Substitutions at a Modelled Antibody Interface with a SinR Family Protein

The target is a SinR family protein from Bacteroidota; the sequence shown may be one domain of a longer protein. The binder is an antibody Fv, made of a heavy-chain variable domain (VH) and a light-chain variable domain (VL). Every structure and every outcome below was computed, and none was measured in a binding experiment.

Target sequence: MKRAYIISYDLNSAGQNYEDVLKVIKEHDGWARLGGSAYIVISKKSAIEIRDSLMEVTDSNDQIFVGTVKAPSAWFGLGDEVSDWLKKNLD

Starting design, VH then VL: VH: EVQLQQSGAELVRPGASVKLSCTTSGFTNDYLIIHWVKQRPEQGLEWIGRLLAINGKTKYDPKFQGKATITVDTSSNTAYLHLSSLTSEDTAVYYCDGRYINGVPSYWGPGTSVTVSS VL: DIVMTQSPSSLTVTTGEKVTMTCKSSQSLSLSGESVYYLTWYQQKPGQSPKLLIYWASKRHSGVPDRFTGSGSGTDFTLSISGVQAEDLAVYYCQNKYRQIYTFGAGTKLELK

Modelled complex:
């Protein structure tokens, strides 16, 4: 069963993990960037599984949040491409 | 079904190097974690290290740094354990263990016996 | 940095008895956000590769009989076998995960009379 999740992270010590975090995020069935350190993903995995995959490529002092996202949702300033994606993929 | 196949037994001389292989099949995504584990005769399990298939990066137990190197050839789905400067202390069975996220599920290979003998 | 201490080193029991063995870590293994302990139990029968038995301290892997129960929190973890059977002859290892480093305990050998 696929669900939409918001992923928010803060990489405190080194930019070296940034590319690895993006690789993990982009392995999901769908994704959209919300900001510098926030994404929505569509995934069959649980929130715990998604968090744990991110923890494998981040440091112990980084922060990670993963939560389910459902309609109704609201946003501003994301641009047309992301907005169209969100309208299509969020219930 | 998920399967791990490991290379055959090795008989090697002290000071030599050996490269053990672990070929995986049946895994359904790129977030595969390959672990290597050592077990000396009649002794317990020792974690050597692991490799993340998604980025090729490794982590090792400090006591195996300089002794062990884990690599992967993604084109053949084969992970390798290279052991250098072999001594009698390296005589052991070496297991590969394939895991998904969280280390669950965990699938073990049959082991490769390495004997270091003059 | 994590030390895993298993006790006892060996046990001798008869079939049908309850067996309890422990695994103690030198530091707490919990993660914030959920009460998940990355403590895993493996079973290794003579001449065989290890097999996953219990993960997250208490979750049985698919196909593991109900007689195997994992419990514990913080630093102290327990594997119990209710009604031990002949096929349970094995060495049992705990393993922790902390900051991408994994550590095995020394094992508890289960012997049957």
């Amino acid at each position: 069963m696929k669900r939409a999740y918001i992923i928010s992270y803060d990489l405190n010590s080194a930019g070296q993990n940034y590319e690895d975090v993006l690789k993990v995020i982009k392995e999901h069935d769908g994704w959209a960037r919300l900001g510098g350190s926030a994404y929505i993903v569509i995934s069959k995995k649980s929130a715990i599984e998604i968090r744990d995959s991110l923890m494998e490529v981040t440091d112990s002092n980084d922060q990670i949040f993963v939560g389910t996202v459902k309609a109704p949702s609201a946003w501003f300033g994301l641009g047309d491409e992301v907005s169209d994606w969100l309208k299509k993929n969020l219930d | 079904e998920v399967q791990l196949q490991q290379s055959g037994a090795e008989l090697v001389r002290p000071g030599a190097s050996v490269k053990l292989s672990c070929t995986t099949s049946g895994f359904t995504n790129d977030y595969l974690i390959i672990h290597w584990v050592k077990q000396r005769p009649e002794q317990g399990l020792e974690w050597i290290g692991r490799l993340l298939a998604i980025n090729g990066k490794t982590k090792y137990d400090p006591k195996f740094q300089g002794k062990a190197t884990i690599t992967v050839d993604t084109s053949s789905n084969t992970a390798y354990l290279h052991l250098s400067s072999l001594t009698s202390e390296d005589t052991a069975v070496y297991y590969c263990d394939g895991r998904y996220i969280n280390g669950v599920p965990s699938y073990w290979g049959p082991g490769t016996s390495v004997t270091v003998s003059s | 940095d994590i030390v895993m201490t298993q006790s006892p080193s060996s046990l001798t029991v008869t079939t049908g008895e309850k067996v309890t063995m422990t695994c103690k870590s030198s530091q707490s293994l919990s993660l914030s956000g959920e009460s998940v302990y990355y403590l895993t139990w493996y079973q290794q029968k003579p001449g065989q590769s290890p097999k996953l038995l219990i993960y997250w301290a208490s979750k049985r892997h698919s196909g593991v009989p109900d007689r195997f129960t994992g419990s514990g929190s913080g630093t102290d973890f327990t594997l119990s076998i209710s009604g031990v059977q002949a096929e349970d002859l094995a060495v049992y290892y705990c393993q922790n995960k902390y900051r991408q480093i994994y550590t095995f305990g020394a094992g508890t050998k289960l012997e049957l009379k």

Residues are numbered sequentially along each chain as shown, not by an antibody numbering scheme.

In the starting model, the Fv sat across two helical stretches of the target and the loops beside them. One stretch included target residues Asp20, Lys23, Val24 and Glu27, and the other ran from Ile48 to Val57. The surface was mixed, with acidic, basic and hydrophobic side chains close together.

Target Glu56 lay near the middle of the site. VH Arg50 and VL Lys97 formed salt bridges with it, and VH Ile33 and Leu52 packed against it. On one side, VH Ile54 packed on target Lys23, while VH Asn55 hydrogen-bonded to target Asp20. VH Ile101 rested on target Ser53. On the VL side, Leu31 met target Met55, Glu34 and Trp56 met target Ile48, and Tyr38 hydrogen-bonded to target Arg51 and Asp52. The side chain of VL Gln100 hydrogen-bonded to the target backbone at Met55 and Glu56. This design was the first template.

1. The first candidate combined VH Ile54Gln, in CDR-H2, with VL Leu31Thr, in CDR-L1. It underperformed the template in silico, so the starting design was kept. In the template, Ile54 packed on target Lys23 and Leu31 on target Met55. The candidate's model was too uncertain to show what replaced those contacts. Both substitutions exchanged a hydrophobic side chain for a polar one, which may have weakened the packing, but their separate effects cannot be told apart.

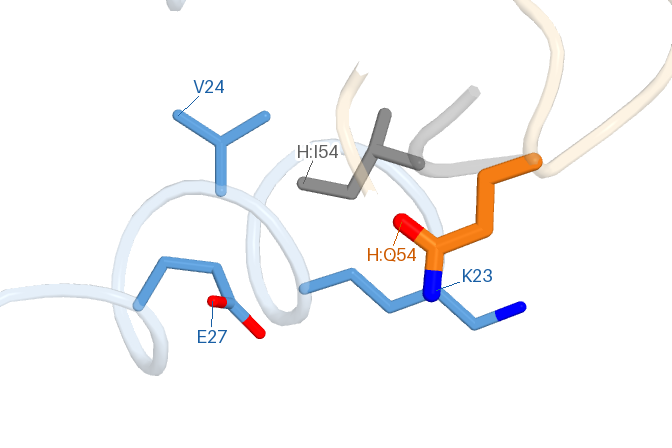
VH Ile54Gln near target residues Lys23, Val24 and Glu27, with the old side chain in gray, the new one in orange and the target residues in blue. Only one of the repeated predictions is pictured each time, with dashes for its possible hydrogen bonds; the text follows the consensus of the predictions, so the two can differ.

2. The next candidate carried VH Tyr31Thr, in CDR-H1. Predicted binding was reduced, and the starting design remained the template. Tyr31 made only a light contact with target Val24, and the position of Thr31 could not be modelled reliably. Threonine is smaller and has no aromatic ring, so a loss of contact surface is a plausible reason, though such a slight original contact explains little by itself.

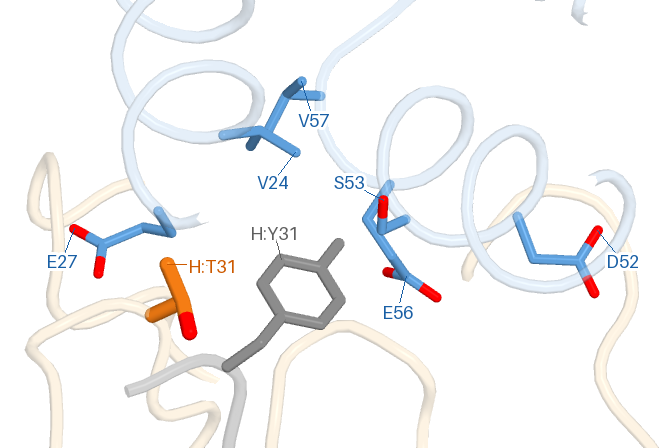
VH Tyr31Thr near target residues Val24, Glu27, Asp52, Ser53, Glu56 and Val57.

3. VH Ile54Glu returned to CDR-H2, this time as a single substitution. The candidate underperformed in silico and was not carried forward. Ile54 had packed on target Lys23; no dependable contact could be assigned to Glu54. An acidic side chain might have been expected to suit a lysine, yet the prediction did not reward it. The loss of a hydrophobic side chain at this position may have mattered more than the possible charge pairing.

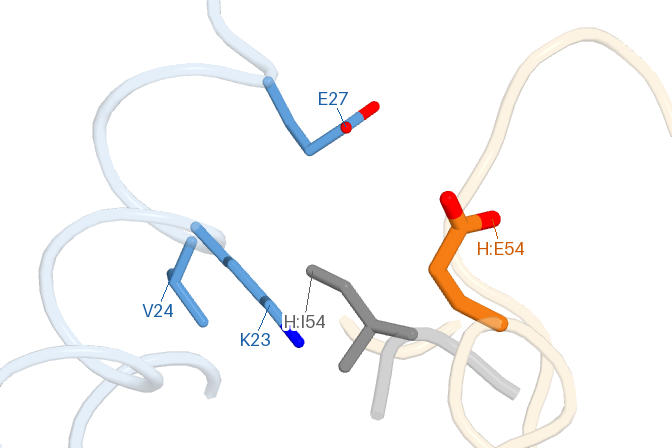
VH Ile54Glu, laid onto the earlier design's pose, near target residues Lys23, Val24 and Glu27.

4. Two VL substitutions were then made together: Ser32Trp, in CDR-L1, and Gln100Ser, in CDR-L3. Against the template, predicted binding was reduced, and the starting design stayed in place. Ser32 had only grazed target Arg51, whereas the Gln100 side chain had hydrogen-bonded to the backbone of target Met55 and Glu56. Neither replacement had a trustworthy modelled position. Serine is shorter than glutamine and may not have reached the same backbone, but the bulky Trp32 could equally have contributed.

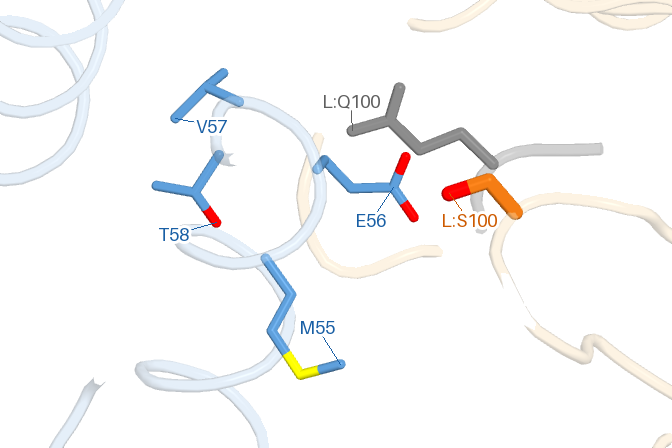
VL Gln100Ser near target residues Met55, Glu56, Val57 and Thr58.

5. VH Gly103Ser placed a small polar side chain in CDR-H3. This candidate outperformed the template in silico by a large margin and became the new template. Gly103 had made no steady contact with the target, and Ser103 itself only brushed target Lys45. The clearer changes were nearby: VH Arg99 now formed a salt bridge with target Glu56, and VH Asn102 packed on target Lys45. Since this was the only substitution, the predicted gain belongs to it, possibly through a changed loop arrangement rather than through the serine's own slight contact.

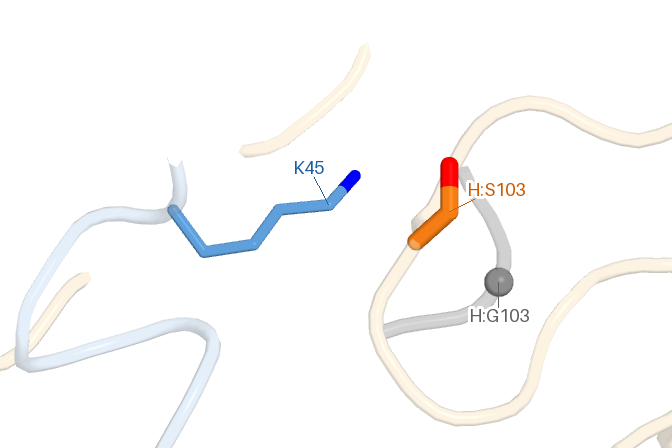
VH Gly103Ser near target residue Lys45, with the old binder laid onto the new pose.

6. VL Tyr38Gln, in CDR-L1, was tested on the Ser103 template. Predicted binding was greatly reduced, and the template did not change. Tyr38 had hydrogen-bonded to target Arg51 and Asp52 while also packing on Asp52. No reliable placement was obtained for Gln38. Glutamine is polar but lacks tyrosine's aromatic ring, so it may not have been able to supply both kinds of contact.

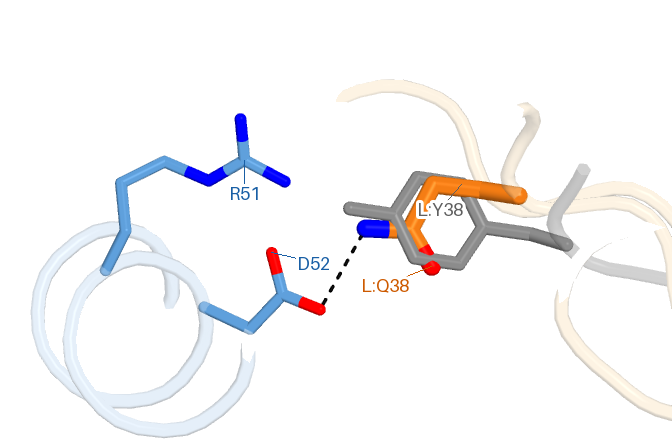
VL Tyr38Gln near target residues Arg51 and Asp52.

7. Another CDR-L1 candidate paired VL Ser35Tyr with VL Tyr38Asp. It underperformed the template, which was retained. Ser35 had lightly touched target Ile48, and Tyr35 gained no steady contact. At position 38, the tyrosine's hydrogen bonds and packing gave way to an aspartate close to target Asp52. These like charges probably repel each other. New hydrogen bonds from VH Arg50 to the Glu56 backbone and from VL Tyr102 to Glu56 did not rescue the prediction. The pair leaves the share of each substitution unresolved.

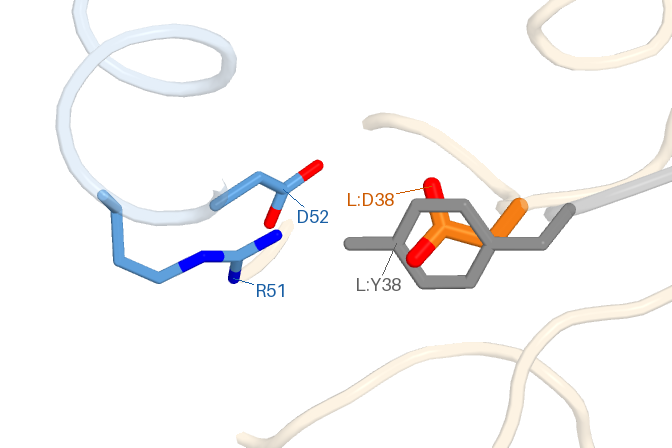
VL Tyr38Asp near target residues Arg51 and Asp52.

8. VH Ile54Asp put a short acidic side chain into CDR-H2. The result was a large drop in predicted binding, and the template was kept. In that template, Ile54 packed on target Lys23 and its backbone hydrogen-bonded to the same residue. The model gave no secure position for Asp54. As with glutamate, the opposite charge of Lys23 was not enough to favor the change, consistent with a need for hydrophobic packing here.

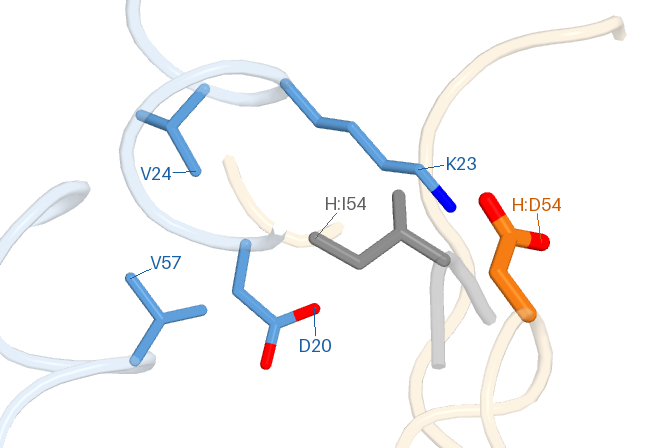
VH Ile54Asp near target residues Asp20, Lys23, Val24 and Val57.

9. VH Ile101Leu and VL Gln100His changed the two CDR3 loops together. The candidate ranked below the template, which again stayed in place. Leu101 still packed on target Ser53 and Glu56. His100 likewise kept the hydrogen bond to the Met55 backbone and the packing on Glu56. VH Val104 gained packing on target Glu49, while VH Asn102 lost its hydrogen bond to target Glu27. With the direct contacts so well preserved, the interface does not clearly explain the decline.

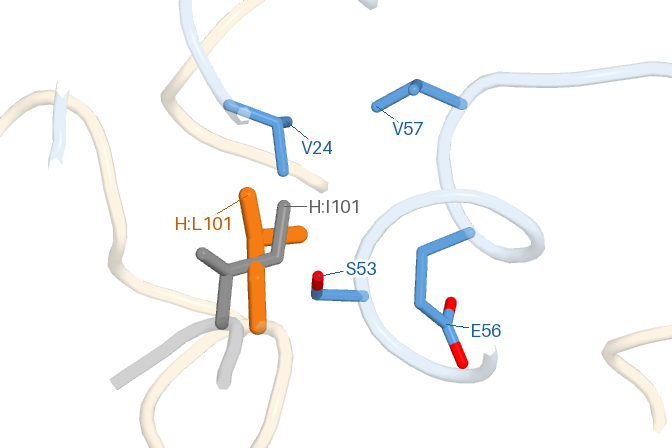
VH Ile101Leu near target residues Val24, Ser53, Glu56 and Val57.

10. A double substitution in CDR-H3, VH Arg99Leu + Ile101Phe, came next. Predicted binding fell sharply, so neither change was carried forward. Phe101 packed on target Val24, Ser53, Glu56 and Val57, a broader set than Ile101 had touched. Leu99, however, made no steady contact and, being uncharged, could not keep Arg99's salt bridge with target Glu56. The VL Lys97 salt bridge to Glu56 also disappeared, as did VL Trp56 packing on Ile48, although VL Glu34 gained a salt bridge with target Arg51. Lost charge pairing at Glu56 is a likely contributor, but the two substitutions were not separated.

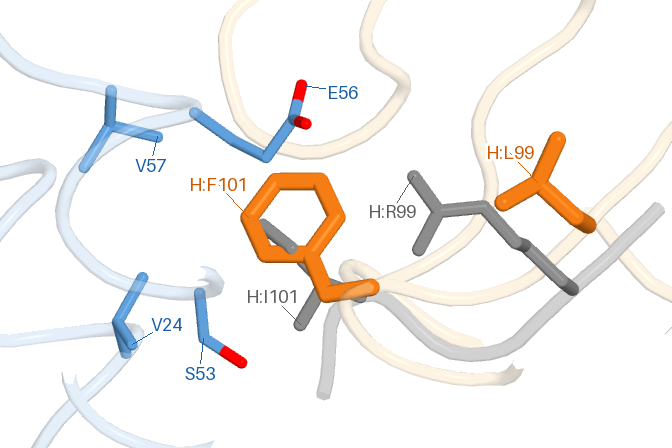
VH Arg99Leu and Ile101Phe near target residues Val24, Ser53, Glu56 and Val57.

11. VH Asn55Ser, in CDR-H2, was a small polar-for-polar exchange. Even so, the candidate was predicted to be far worse than the template, which remained unchanged. Asn55 had both hydrogen-bonded to and packed on target Asp20. Ser55 could not be placed with confidence. Serine retains polarity but is smaller, which may have cost it part of this paired contact.

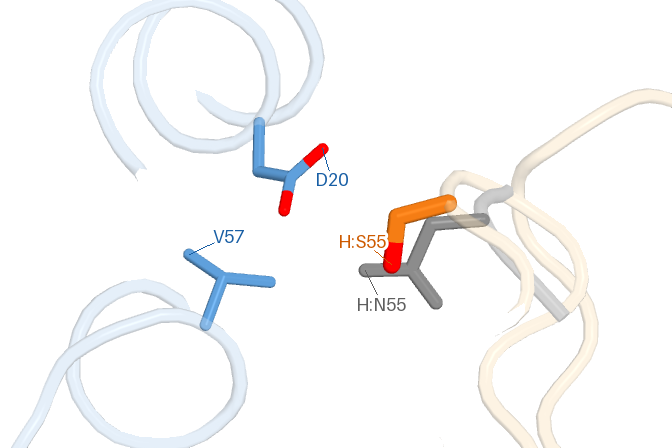
VH Asn55Ser near target residues Asp20 and Val57.

12. VH Ile101Leu appeared again, now with VL Leu31Met in CDR-L1. The combination underperformed in silico, leaving the template as it was. Leu101 kept its packing on target Ser53 and Glu56, but Met31 made only marginal contact with target Met55, where Leu31 had packed. VH Tyr31 also lost its packing on target Lys23. Weaker hydrophobic contact at VL position 31 may have contributed, though the pairing prevents a firm assignment.

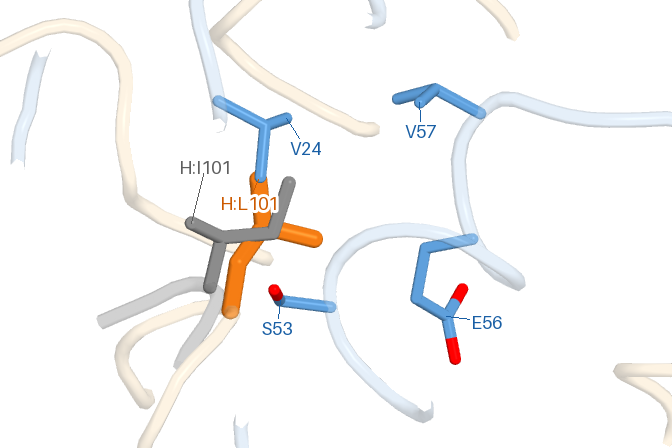
VH Ile101Leu near target residues Val24, Ser53, Glu56 and Val57.

13. VH Ile54Arg + VL Gln100Lys introduced two basic side chains, in CDR-H2 and CDR-L3. Predicted binding was greatly reduced, and both were set aside. The template had Ile54 packed on target Lys23, and Gln100 hydrogen-bonded to the Met55 backbone while packing on Glu56. Neither new side chain had a dependable modelled position. Arg54 replaced a hydrophobic group with a positive charge near a lysine, an unfavorable exchange in principle, but Lys100 may also have played a part.

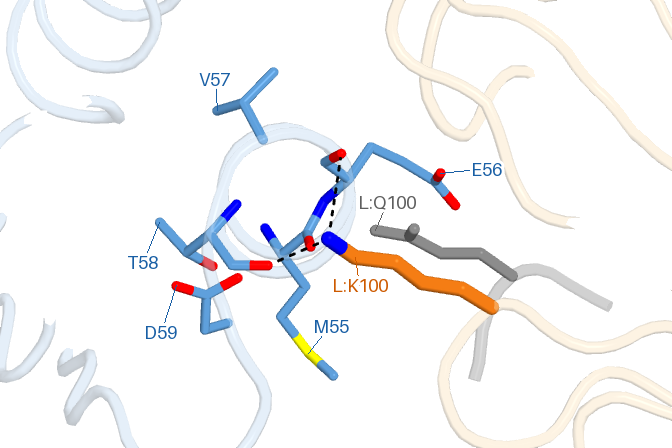
VL Gln100Lys near target residues Met55, Glu56, Val57, Thr58 and Asp59.

14. VH Tyr31Thr was tried a second time, now on the Ser103 template. The candidate fared far worse than that template and was not adopted. Here Tyr31 packed on target Lys23 and Glu27, a fuller contact than in the starting design. Thr31 again had no reliable placement. The loss of a large aromatic side chain is a reasonable explanation for the predicted decline.

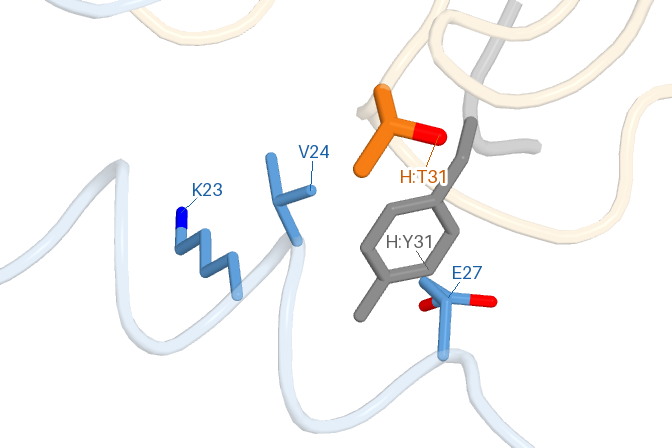
VH Tyr31Thr near target residues Lys23, Val24 and Glu27.

15. VH Asn55Phe + Lys57Asn altered two positions in CDR-H2. The outcome was a large reduction in predicted binding, and the template stayed the same. Asn55 had hydrogen-bonded to and packed on target Asp20, and Lys57 had formed a salt bridge with that same aspartate. The replacements could not be positioned confidently. Phenylalanine's side chain cannot hydrogen-bond as asparagine's can, and asparagine lacks lysine's charge, so both changes plausibly weakened recognition of Asp20.

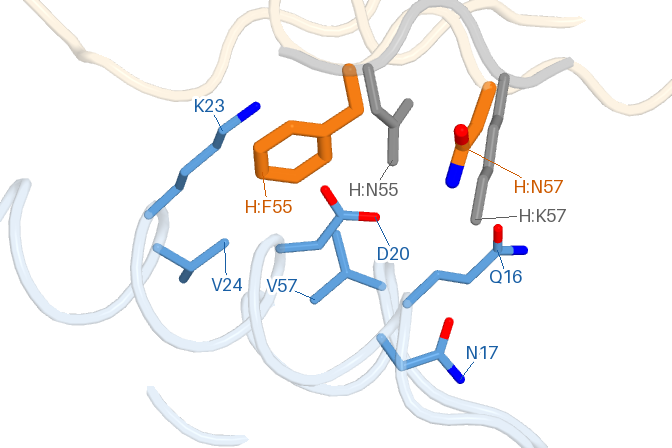
VH Asn55Phe and Lys57Asn, laid onto the earlier design's pose, near target residues Gln16, Asn17, Asp20, Lys23, Val24 and Val57.

16. VH Asn102Thr, in CDR-H3, was combined with VL Tyr98Leu, in CDR-L3. Predicted binding was improved, and this candidate replaced the template. Thr102 kept the backbone hydrogen bond to target Lys45 but lost Asn102's hydrogen bond to Glu27 and packing on Lys45. Position 98 had no steady target contact before or after. VL Glu34 gained a salt bridge with target Arg51, while VH Arg50 and VL Lys97 lost theirs with Glu56, and VH Leu52 no longer packed there. This balance does not readily explain the gain, and neither substitution can be credited alone.

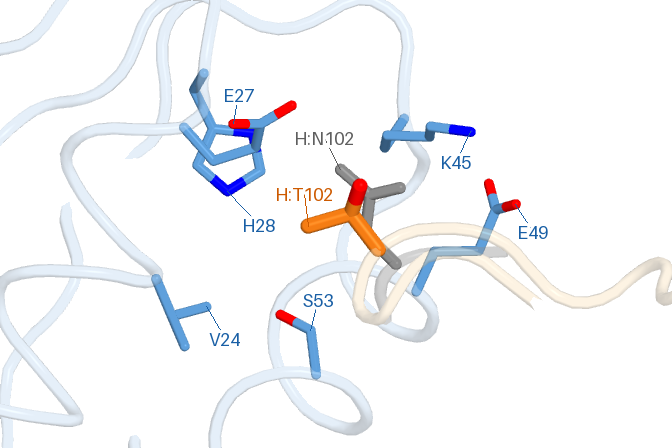
VH Asn102Thr near target residues Val24, Glu27, His28, Lys45, Glu49 and Ser53.

The best design overall was therefore the last candidate, carrying VH Gly103Ser, VH Asn102Thr and VL Tyr98Leu. It was predicted to be far better than the starting design, with moderate confidence in its modelled interface.

Final design, VH then VL: VH: EVQLQQSGAELVRPGASVKLSCTTSGFTNDYLIIHWVKQRPEQGLEWIGRLLAINGKTKYDPKFQGKATITVDTSSNTAYLHLSSLTSEDTAVYYCDGRYITSVPSYWGPGTSVTVSS VL: DIVMTQSPSSLTVTTGEKVTMTCKSSQSLSLSGESVYYLTWYQQKPGQSPKLLIYWASKRHSGVPDRFTGSGSGTDFTLSISGVQAEDLAVYYCQNKLRQIYTFGAGTKLELK

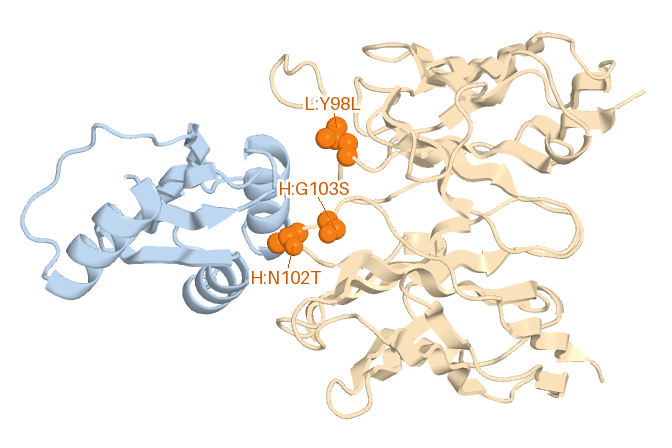
The whole final complex, with the target in pale blue, the binder in pale orange and the side chains that differ from the start shown as orange spheres.

What this target wants from a binder

The predictions favor a VH surface that combines hydrophobic, aromatic and polar contacts. At VH position 54, isoleucine was preferred over every polar or charged replacement tried, with the single changes to glutamate and aspartate giving the clearest evidence. At VH position 31, tyrosine was favored over threonine on both templates. Asparagine at VH position 55 suited target Asp20, and serine was a poor substitute. Lysine at VH position 57 is worth keeping, although its replacement was tested only alongside a change at position 55.

In CDR-H3, serine at position 103 was strongly favored over glycine. An arginine at position 99 offers a charge partner for target Glu56, but the evidence for keeping it comes from a double substitution. Isoleucine at position 101 is the cautious choice, since leucine and phenylalanine were tested only in losing combinations. Threonine at position 102 and leucine at VL position 98 are supported only as a pair.

On VL, tyrosine at position 38 suited target Arg51 and Asp52. Glutamine was a poor replacement, and aspartate risks repulsion from Asp52. Leucine at position 31 and glutamine at position 100 are sensible to retain, with less certainty because their replacements always came with other changes.

The main things to avoid are polar or charged side chains at VH position 54, loss of the aromatic ring at VH position 31 or VL position 38, and an acidic group facing Asp52. Contact counting alone is also a weak guide: one improved candidate lost several contacts, and some candidates that kept theirs still declined.